Q: The target is holo-ACP synthase from Bradyrhizobium.

Target sequence: MKRRGIRYLERLFTANEIDAGTNRRDAAGFFARRFAAKEACAKALGTGITGRVGWHDIDISTDGLGAPKIALSGGALRRARRLAPKDSKISAHVSFTTARGICLAIVVVEATAVSIERIS

Starting binder: MDEEVRKKFVAINEEAFEAARKAQKEKGPSFLIVQIPFEDEDGKRILNSFRFEAKTLEEAEKIMKEYREKL

In silico complex, binder last:
């Protein structure tokens, strides 16, 4: 991954992800873990990466404390909404690590019933 | 399964479910879709891939516990 060039990274990762991983001491590991997390997310949605659920529809970032975050957009979000009960709030949660040369990831896609208390 | 890998698997499982639990406390019952891949050290193949759906976080945690017992 180190010497694949920017075009390869842009195919798989969002600008935000590339910005976060470029110039890191372990850039290869950084992107490998996020690649695994994106693949896990696409599989959680039941499709894998396809023409309708693309690599850029899934963004892996970190919060101010360094905890990984995952955001769905475009085809990934639309697919999640189709799997979930109508009128649900979609949330996704991710965690990942590497151990003994194995890349581990878990994605939980959660659909929570929306409490609409403003309708009378 | 290697003990270090198992410990790390449990750790990331707990992290992801804790985030889901926080959201559920605020919103009540939810529907969950969970996916867990394991890949070889160079990414050549998935050692395990496990996807399930559950009506509640409690159900999801039970399913995950049973899966972990098999690893």
């Amino acid at each position: 991954m180190k010497r694949r060039g920017i075009r390869y990274l842009e195919r798989l990762f969002t600008a935000n992800e590339i910005d976060a991983g470029t110039n890191r001491r372990d850039a290869a590991g950084f992107f490998a873990r996020r690649f695994a997390a994106k693949e896990a997310c696409a599989k959680a949605l039941g499709t894998g990466i396809t023409g309708r659920v693309g690599w850029h529809d899934i963004d892996i970032s970190t919060d101010g404390l360094g905890a990984p975050k995952i955001a769905l957009s475009g085809g990934a979000l639309r697919r999640a909404r189709r799997l979930a009960p109508k009128d649900s709030k979609i949330s996704a949660h991710v965690s990942f690590t590497t151990a003994r040369g194995i890349c581990l990831a878990i994605v939980v896609v959660e659909a929570t019933a929306v409490s609409i208390e403003r309708i009378s | 399964m290697d003990e270090e890998v198992r410990k790390k698997f449990v750790a990331i499982n707990e992290e992801a479910f804790e985030a889901a639990r926080k959201a559920q406390k605020e919103k009540g019952p939810s529907f969950l879709i969970v996916q867990i891949p394991f890949e070889d050290e160079d990414g050549k193949r998935i050692l395990n891939s496990f996807r399930f759906e559950a009506k509640t976080l409690e159900e999801a945690e039970k399913i995950m516990k049973e899966y972990r017992e098999k690893l």

A: The structures are computed, and every effect on binding comes from calculation rather than experiment.

Q: What does A20D do? A20, in the binder's first helix, only grazes the target's H93, V108 and E110.

A: It is predicted to be severely damaging, and no reliable bound structure emerges. Aspartate probably brings too much bulk and a negative charge close to the target's E110. The starting design stays.

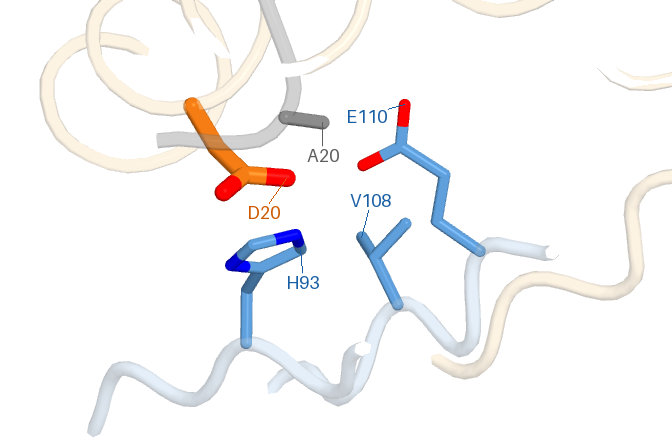
A20D, overlaid on the earlier pose, near the target's H93, V108 and E110, with the old side chain gray, the new one orange and target residues blue. The close-ups each come from a single predicted structure, whose polar contacts are dashed; the description keeps to bonds found in a majority of the models.

Q: And R51D? On the binder's second strand, R51 hydrogen-bonds to the backbone of the target's K43 and A44 and rests against A44.

A: Computed binding goes down sharply, with no trustworthy pose, so R51 stays. Aspartate is short and cannot donate hydrogen bonds to backbone carbonyls as arginine can, which may explain the loss.

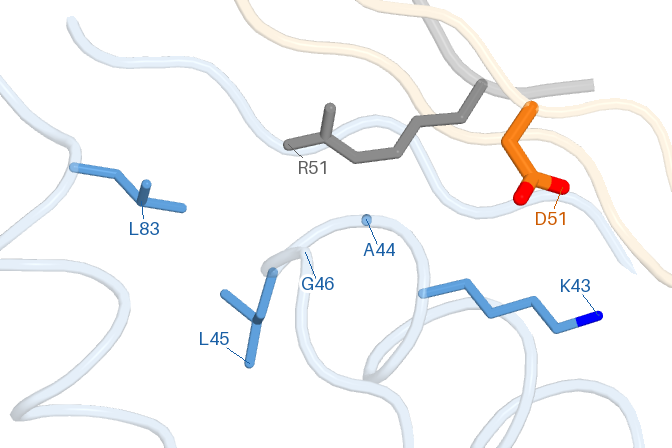
R51D with the target's K43, A44, L45, G46 and L83.

Q: F31, on the binder's first strand, touches the target's P85 and makes a backbone hydrogen bond with A111. How does F31M fare?

A: It is predicted to be tolerated, without a gain, and is not kept. Methionine trades those contacts for the target's V108 and E110, suggesting that the ring is dispensable.

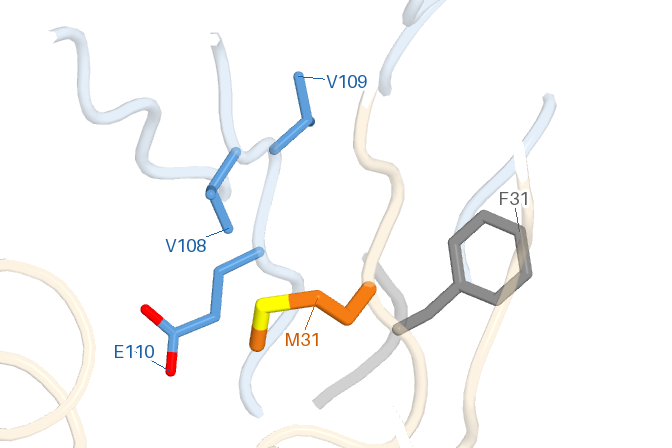
F31M, with the old binder overlaid on the new pose, beside the target's V108, V109 and E110.

Q: What about A19V+S49V? The binder's helical A19 lies against the target's H93, while S49, on the second strand, brushes the target's K43.

A: The pair is expected to reduce affinity greatly and is dropped. No dependable complex is modelled. A branched valine might crowd H93, but either mutation could be responsible.

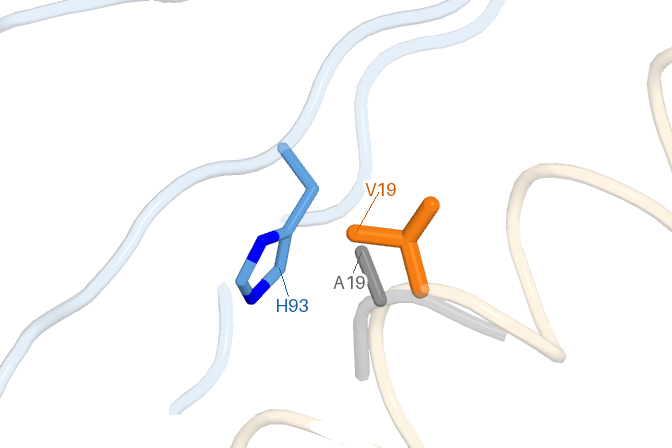
A19V beside the target's H93.

Q: I46, in a binder loop, has only faint contact with the target's E39 and K43. What happens with I46V?

A: Computed binding holds steady, and I46 is retained. Valine still grazes K43, while the binder's K27 and S30 ease away from the target's K89 and E110. The missing methyl group seems to contribute little.

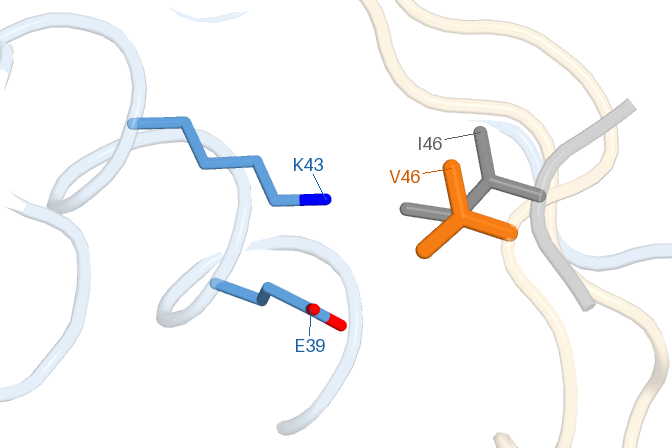
I46V near the target's E39 and K43.

Q: Take F17Y+K27P. The binder's helical F17 skims the target's I106, and K27, in a loop, touches the target's T112 near the similarly charged K89.

A: This variant is predicted to be highly damaging and is discarded. It has no convincing pose to interpret. Proline could distort the loop, or tyrosine's hydroxyl could disturb packing, and the two cannot be separated.

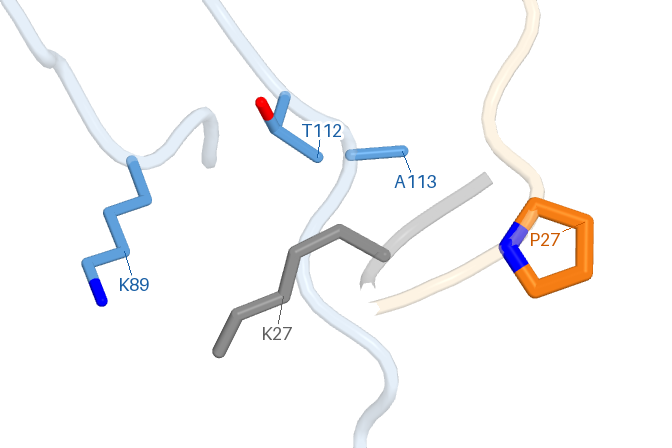
K27P, overlaid on the earlier pose, with the target's K89, T112 and A113.

Q: How about A20G+D42R? The binder's A20 lightly meets the target's H93, V108 and E110, and its loop residue D42 has no lasting target contact.

A: Computed binding goes down, so neither is kept. G20 only grazes H93 and E110, and R42 finds no steady partner. The binder's F31 gains the target's L83, but its S30 loses E110 and T112. Glycine may loosen the helix, though the charge reversal could also matter.

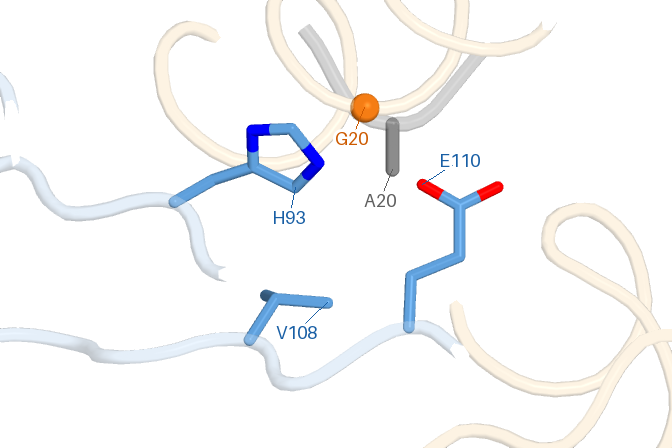
A20G with the target's H93, V108 and E110.

Q: What does F31W do, where the binder's phenylalanine meets the target's P85 and bonds through its backbone to A111?

A: Affinity is expected to stay about the same, and the starting design remains. Tryptophan keeps the backbone bond and spreads over the target's L83, A84, P85 and A111. Covering more surface here apparently earns nothing.

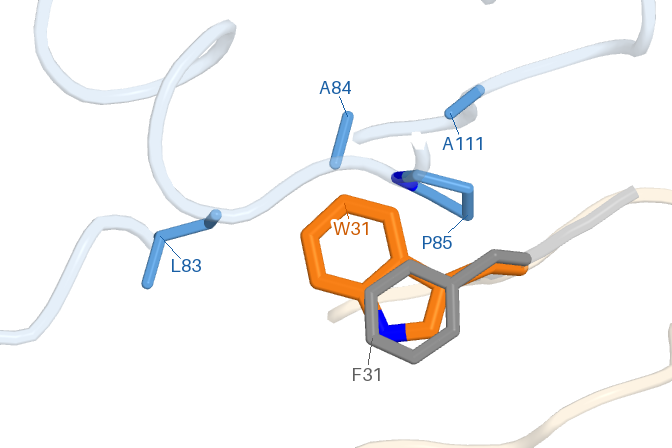
F31W against the target's L83, A84, P85 and A111.

Q: And F31L+E39I? The binder's F31 contacts the target's P85 and A111. Its E39, on the same strand, pairs backbones with the target's C103 and sits near the target's own E39.

A: The combination is predicted to be advantageous and becomes the best design so far. Both backbone bonds survive, L31 leaves P85, and I39 nestles against the target's A36 and E39. The binder's A20 and I46 also settle onto the target, while its S30 loses the target's E110. Replacing charge repulsion with nonpolar packing is a plausible reason, although neither mutation is tested alone.

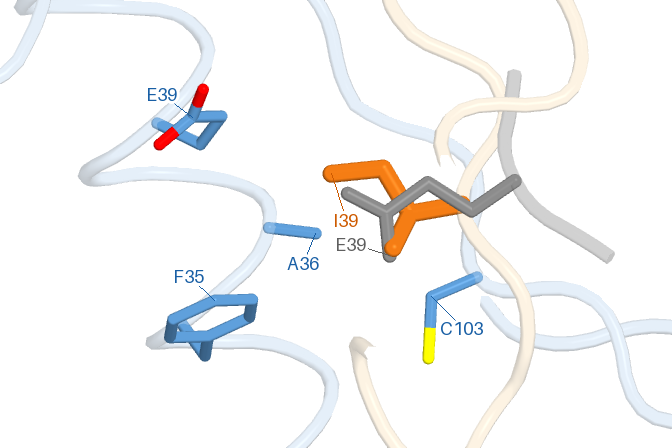
E39I with the target's F35, A36, E39 and C103.

Q: On that new background, what does S49E do? The binder's serine hardly reaches the target's K43.

A: Computed binding is essentially unchanged, so it is not adopted. Glutamate forms a salt bridge with K43, and the binder's Q24 gains a hydrogen bond to the target's E110. The cost of pulling charges away from water may cancel the attraction.

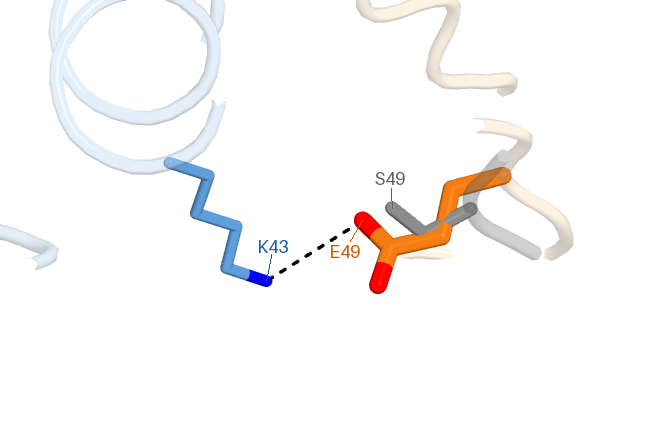
S49E beside the target's K43.

Q: Consider E4A+Q35E. The binder's helical E4 forms a salt bridge with the target's R100. Its Q35, on the first strand, lies against the target's A40, K43 and A44 and pairs backbones with V107.

A: Together they are predicted to be tolerated, but are not carried forward. A4 still touches R100 without the salt bridge, and E35 keeps glutamine's contacts. A few others slip, including the backbone bond from the binder's P37 to the target's A105. Either both mutations matter little or their effects cancel.

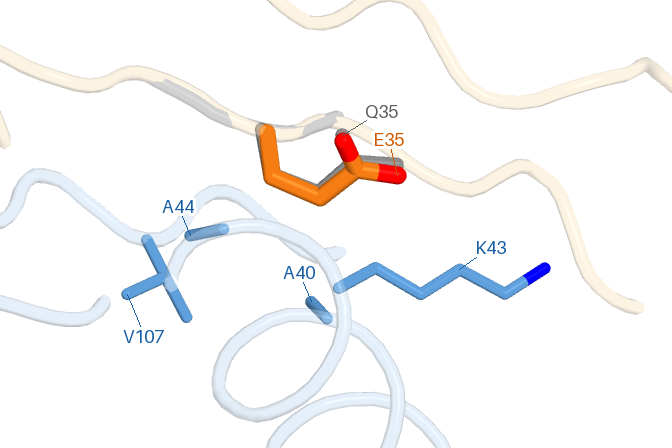
Q35E with the target's A40, K43, A44 and V107.

Q: What of F9W+V34T? The binder's helical F9 grazes the target's L104, and V34, on the first strand, sits against the target's I106 and V108.

A: This is expected to reduce affinity, and the best design so far stands. W9 still only grazes L104. T34 keeps V108 and hydrogen-bonds to the backbone of the target's V107, but loses I106. The binder's P37 and F38 also lose contacts. A hydroxyl may suit this nonpolar patch poorly, though tryptophan could share the blame.

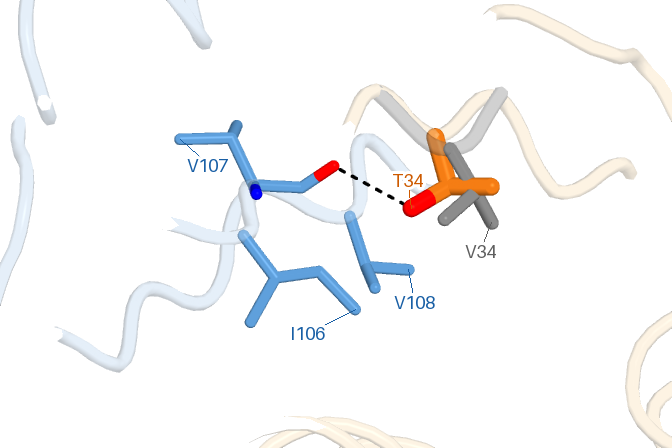
V34T with the target's I106, V107 and V108.

Q: The binder's L31 holds the target's A111 through a backbone bond. How does L31Q compare?

A: Computed binding barely moves, and leucine stays. Glutamine keeps that bond and touches the target's P85. The binder's S30 regains the target's E110, while its A20 and P37 lose H93 and A105. Position 31 seems to accept polar and nonpolar side chains alike.

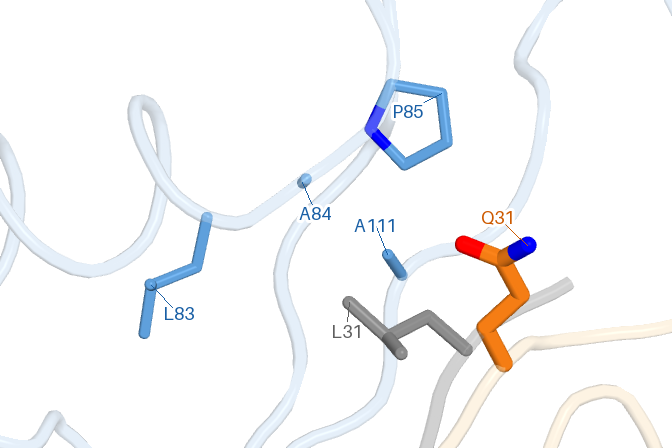
L31Q near the target's L83, A84, P85 and A111.

Q: What does R51Y do to the binder's arginine, with its hydrogen bonds to the backbone of the target's K43 and A44?

A: It is predicted to be very damaging and is set aside. Tyrosine loses those bonds and only brushes K43. With aspartate also faring badly, the site appears to need arginine's reach and multiple hydrogen-bond donors.

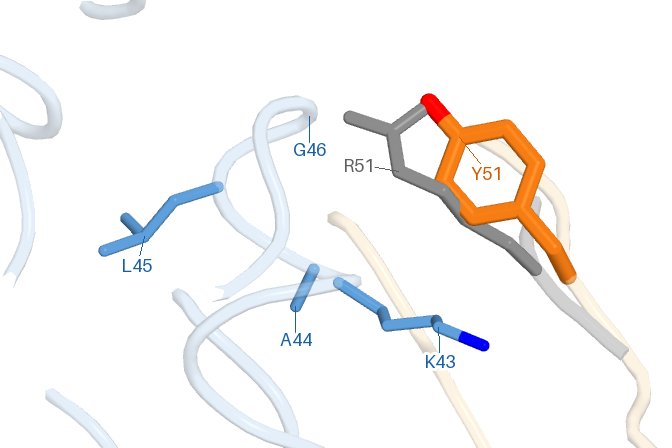
R51Y with the target's K43, A44, L45 and G46.

Q: I12, in the binder's first helix, rests on the target's S95, F96, T97, L104, A105 and I106. What happens with I12F?

A: Computed binding goes down steeply, so isoleucine stays. Phenylalanine touches the same residues and the binder's F9 gains L104, but its V5 loses the target's A99 and L104, and its K8 loses T97. The larger ring probably props the start of the helix away from the target's sheet.

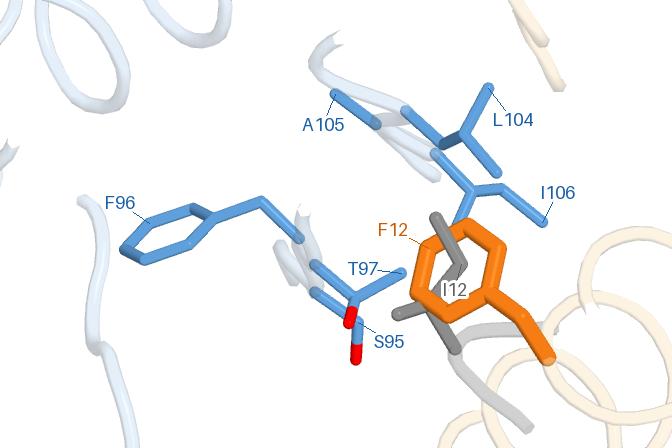
I12F against the target's S95, F96, T97, L104, A105 and I106.

Q: And Q24S? Late in the binder's first helix, Q24 makes only glancing contact with the target's E110 and T112.

A: It is expected to enhance affinity, and this variant is now the best design so far. Serine hydrogen-bonds to E110 and fits against T112, although the binder's I39 and L47 lose the target's E39 and I102. A short side chain may place its hydrogen-bond donor at less cost than flexible glutamine.

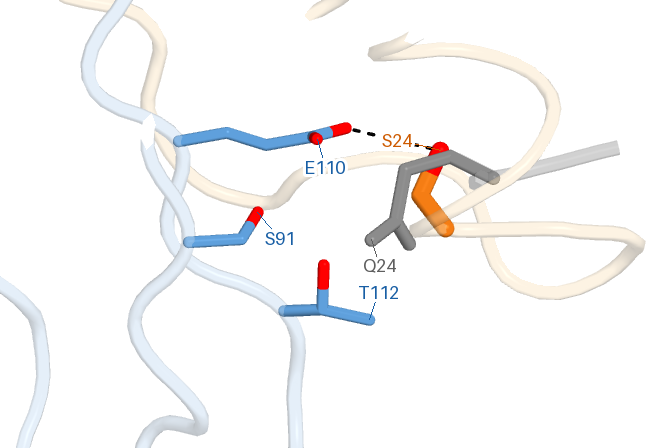
Q24S with the target's S91, E110 and T112.

Q: How does I12A fare, given that the binder's I12 covers the target's S95 to T97 and L104 to I106?

A: The mutation is predicted to be damaging, though less so than phenylalanine, and is not kept. Alanine touches T97 and makes a backbone hydrogen bond to S95, giving up the remaining packing. The binder's F9 gains the target's L104 as its V5 loses it. Alanine seems to underfill a space that phenylalanine overfills.

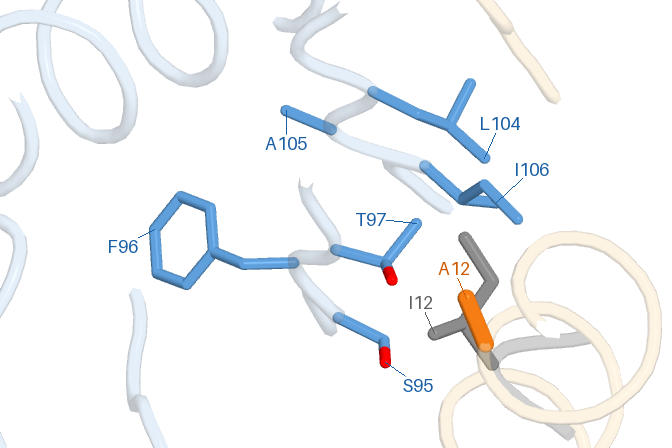
I12A with the target's S95, F96, T97, L104, A105 and I106.

Q: What about P37I? On the binder's first strand, P37 touches the target's A40 and A105, with a backbone bond to A105.

A: Computed binding goes up substantially, and the mutation is kept. Isoleucine retains the backbone bond and lies along the target's helix at A36, E39, A40 and K43. The binder's L31, I39 and L47 gain the target's P85, F35 and I102 respectively, while its I46 loses the target's E39. Isoleucine favors strands and supplies the backbone NH that proline lacks, so it probably steadies the pairing as well as filling space.

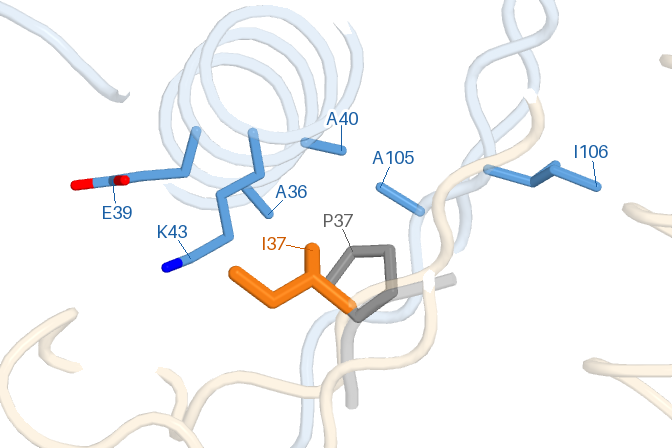
P37I with the target's A36, E39, A40, K43, A105 and I106.

Q: Which design comes out best overall?

A: The one carrying Q24S+F31L+P37I+E39I. It has a confidently modelled interface and is predicted to bind far better than the start.

Its sequence: MDEEVRKKFVAINEEAFEAARKASKEKGPSLLIVQIIFIDEDGKRILNSFRFEAKTLEEAEKIMKEYREKL

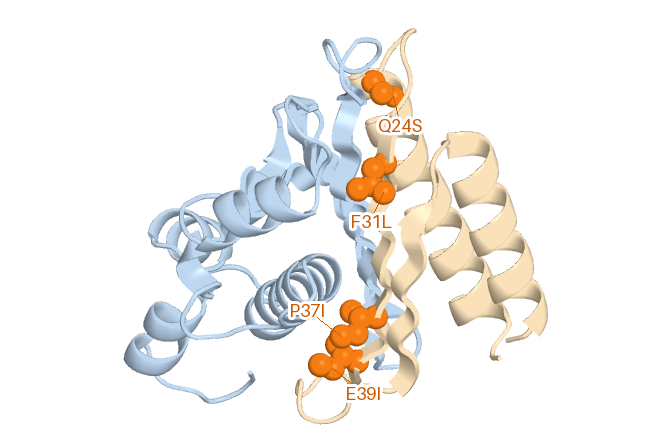
The final complex, with the target pale blue, the binder pale orange and the mutated side chains as orange spheres.

Q: What does this target want from a binder?

A: The predictions favor a strand that extends the target's sheet, with binder positions 31, 33, 35, 37 and 39 pairing backbones with the target's A111, V109, V107, A105 and C103. Isoleucine at 37 suits the neighboring target helix, and isoleucine at 39 probably does too. Valine at 34 is the safer choice against the target's I106 and V108, while the side chain at 31 can vary widely.

On the binder's helix, they favor a medium-sized nonpolar residue at 12, serine at 24 to bond with the target's E110, and alanine at 20 and, less certainly, 19. On the second strand, arginine at 51 appears important for holding the backbone of the target's K43 and A44.

The predictions argue against aspartate at 20, a ring or a very small side chain at 12, aspartate or tyrosine at 51, proline at 37, and probably an acid at 39 facing the target's E39. Extra bulk at 31 and a salt bridge from 49 bring no computed gain.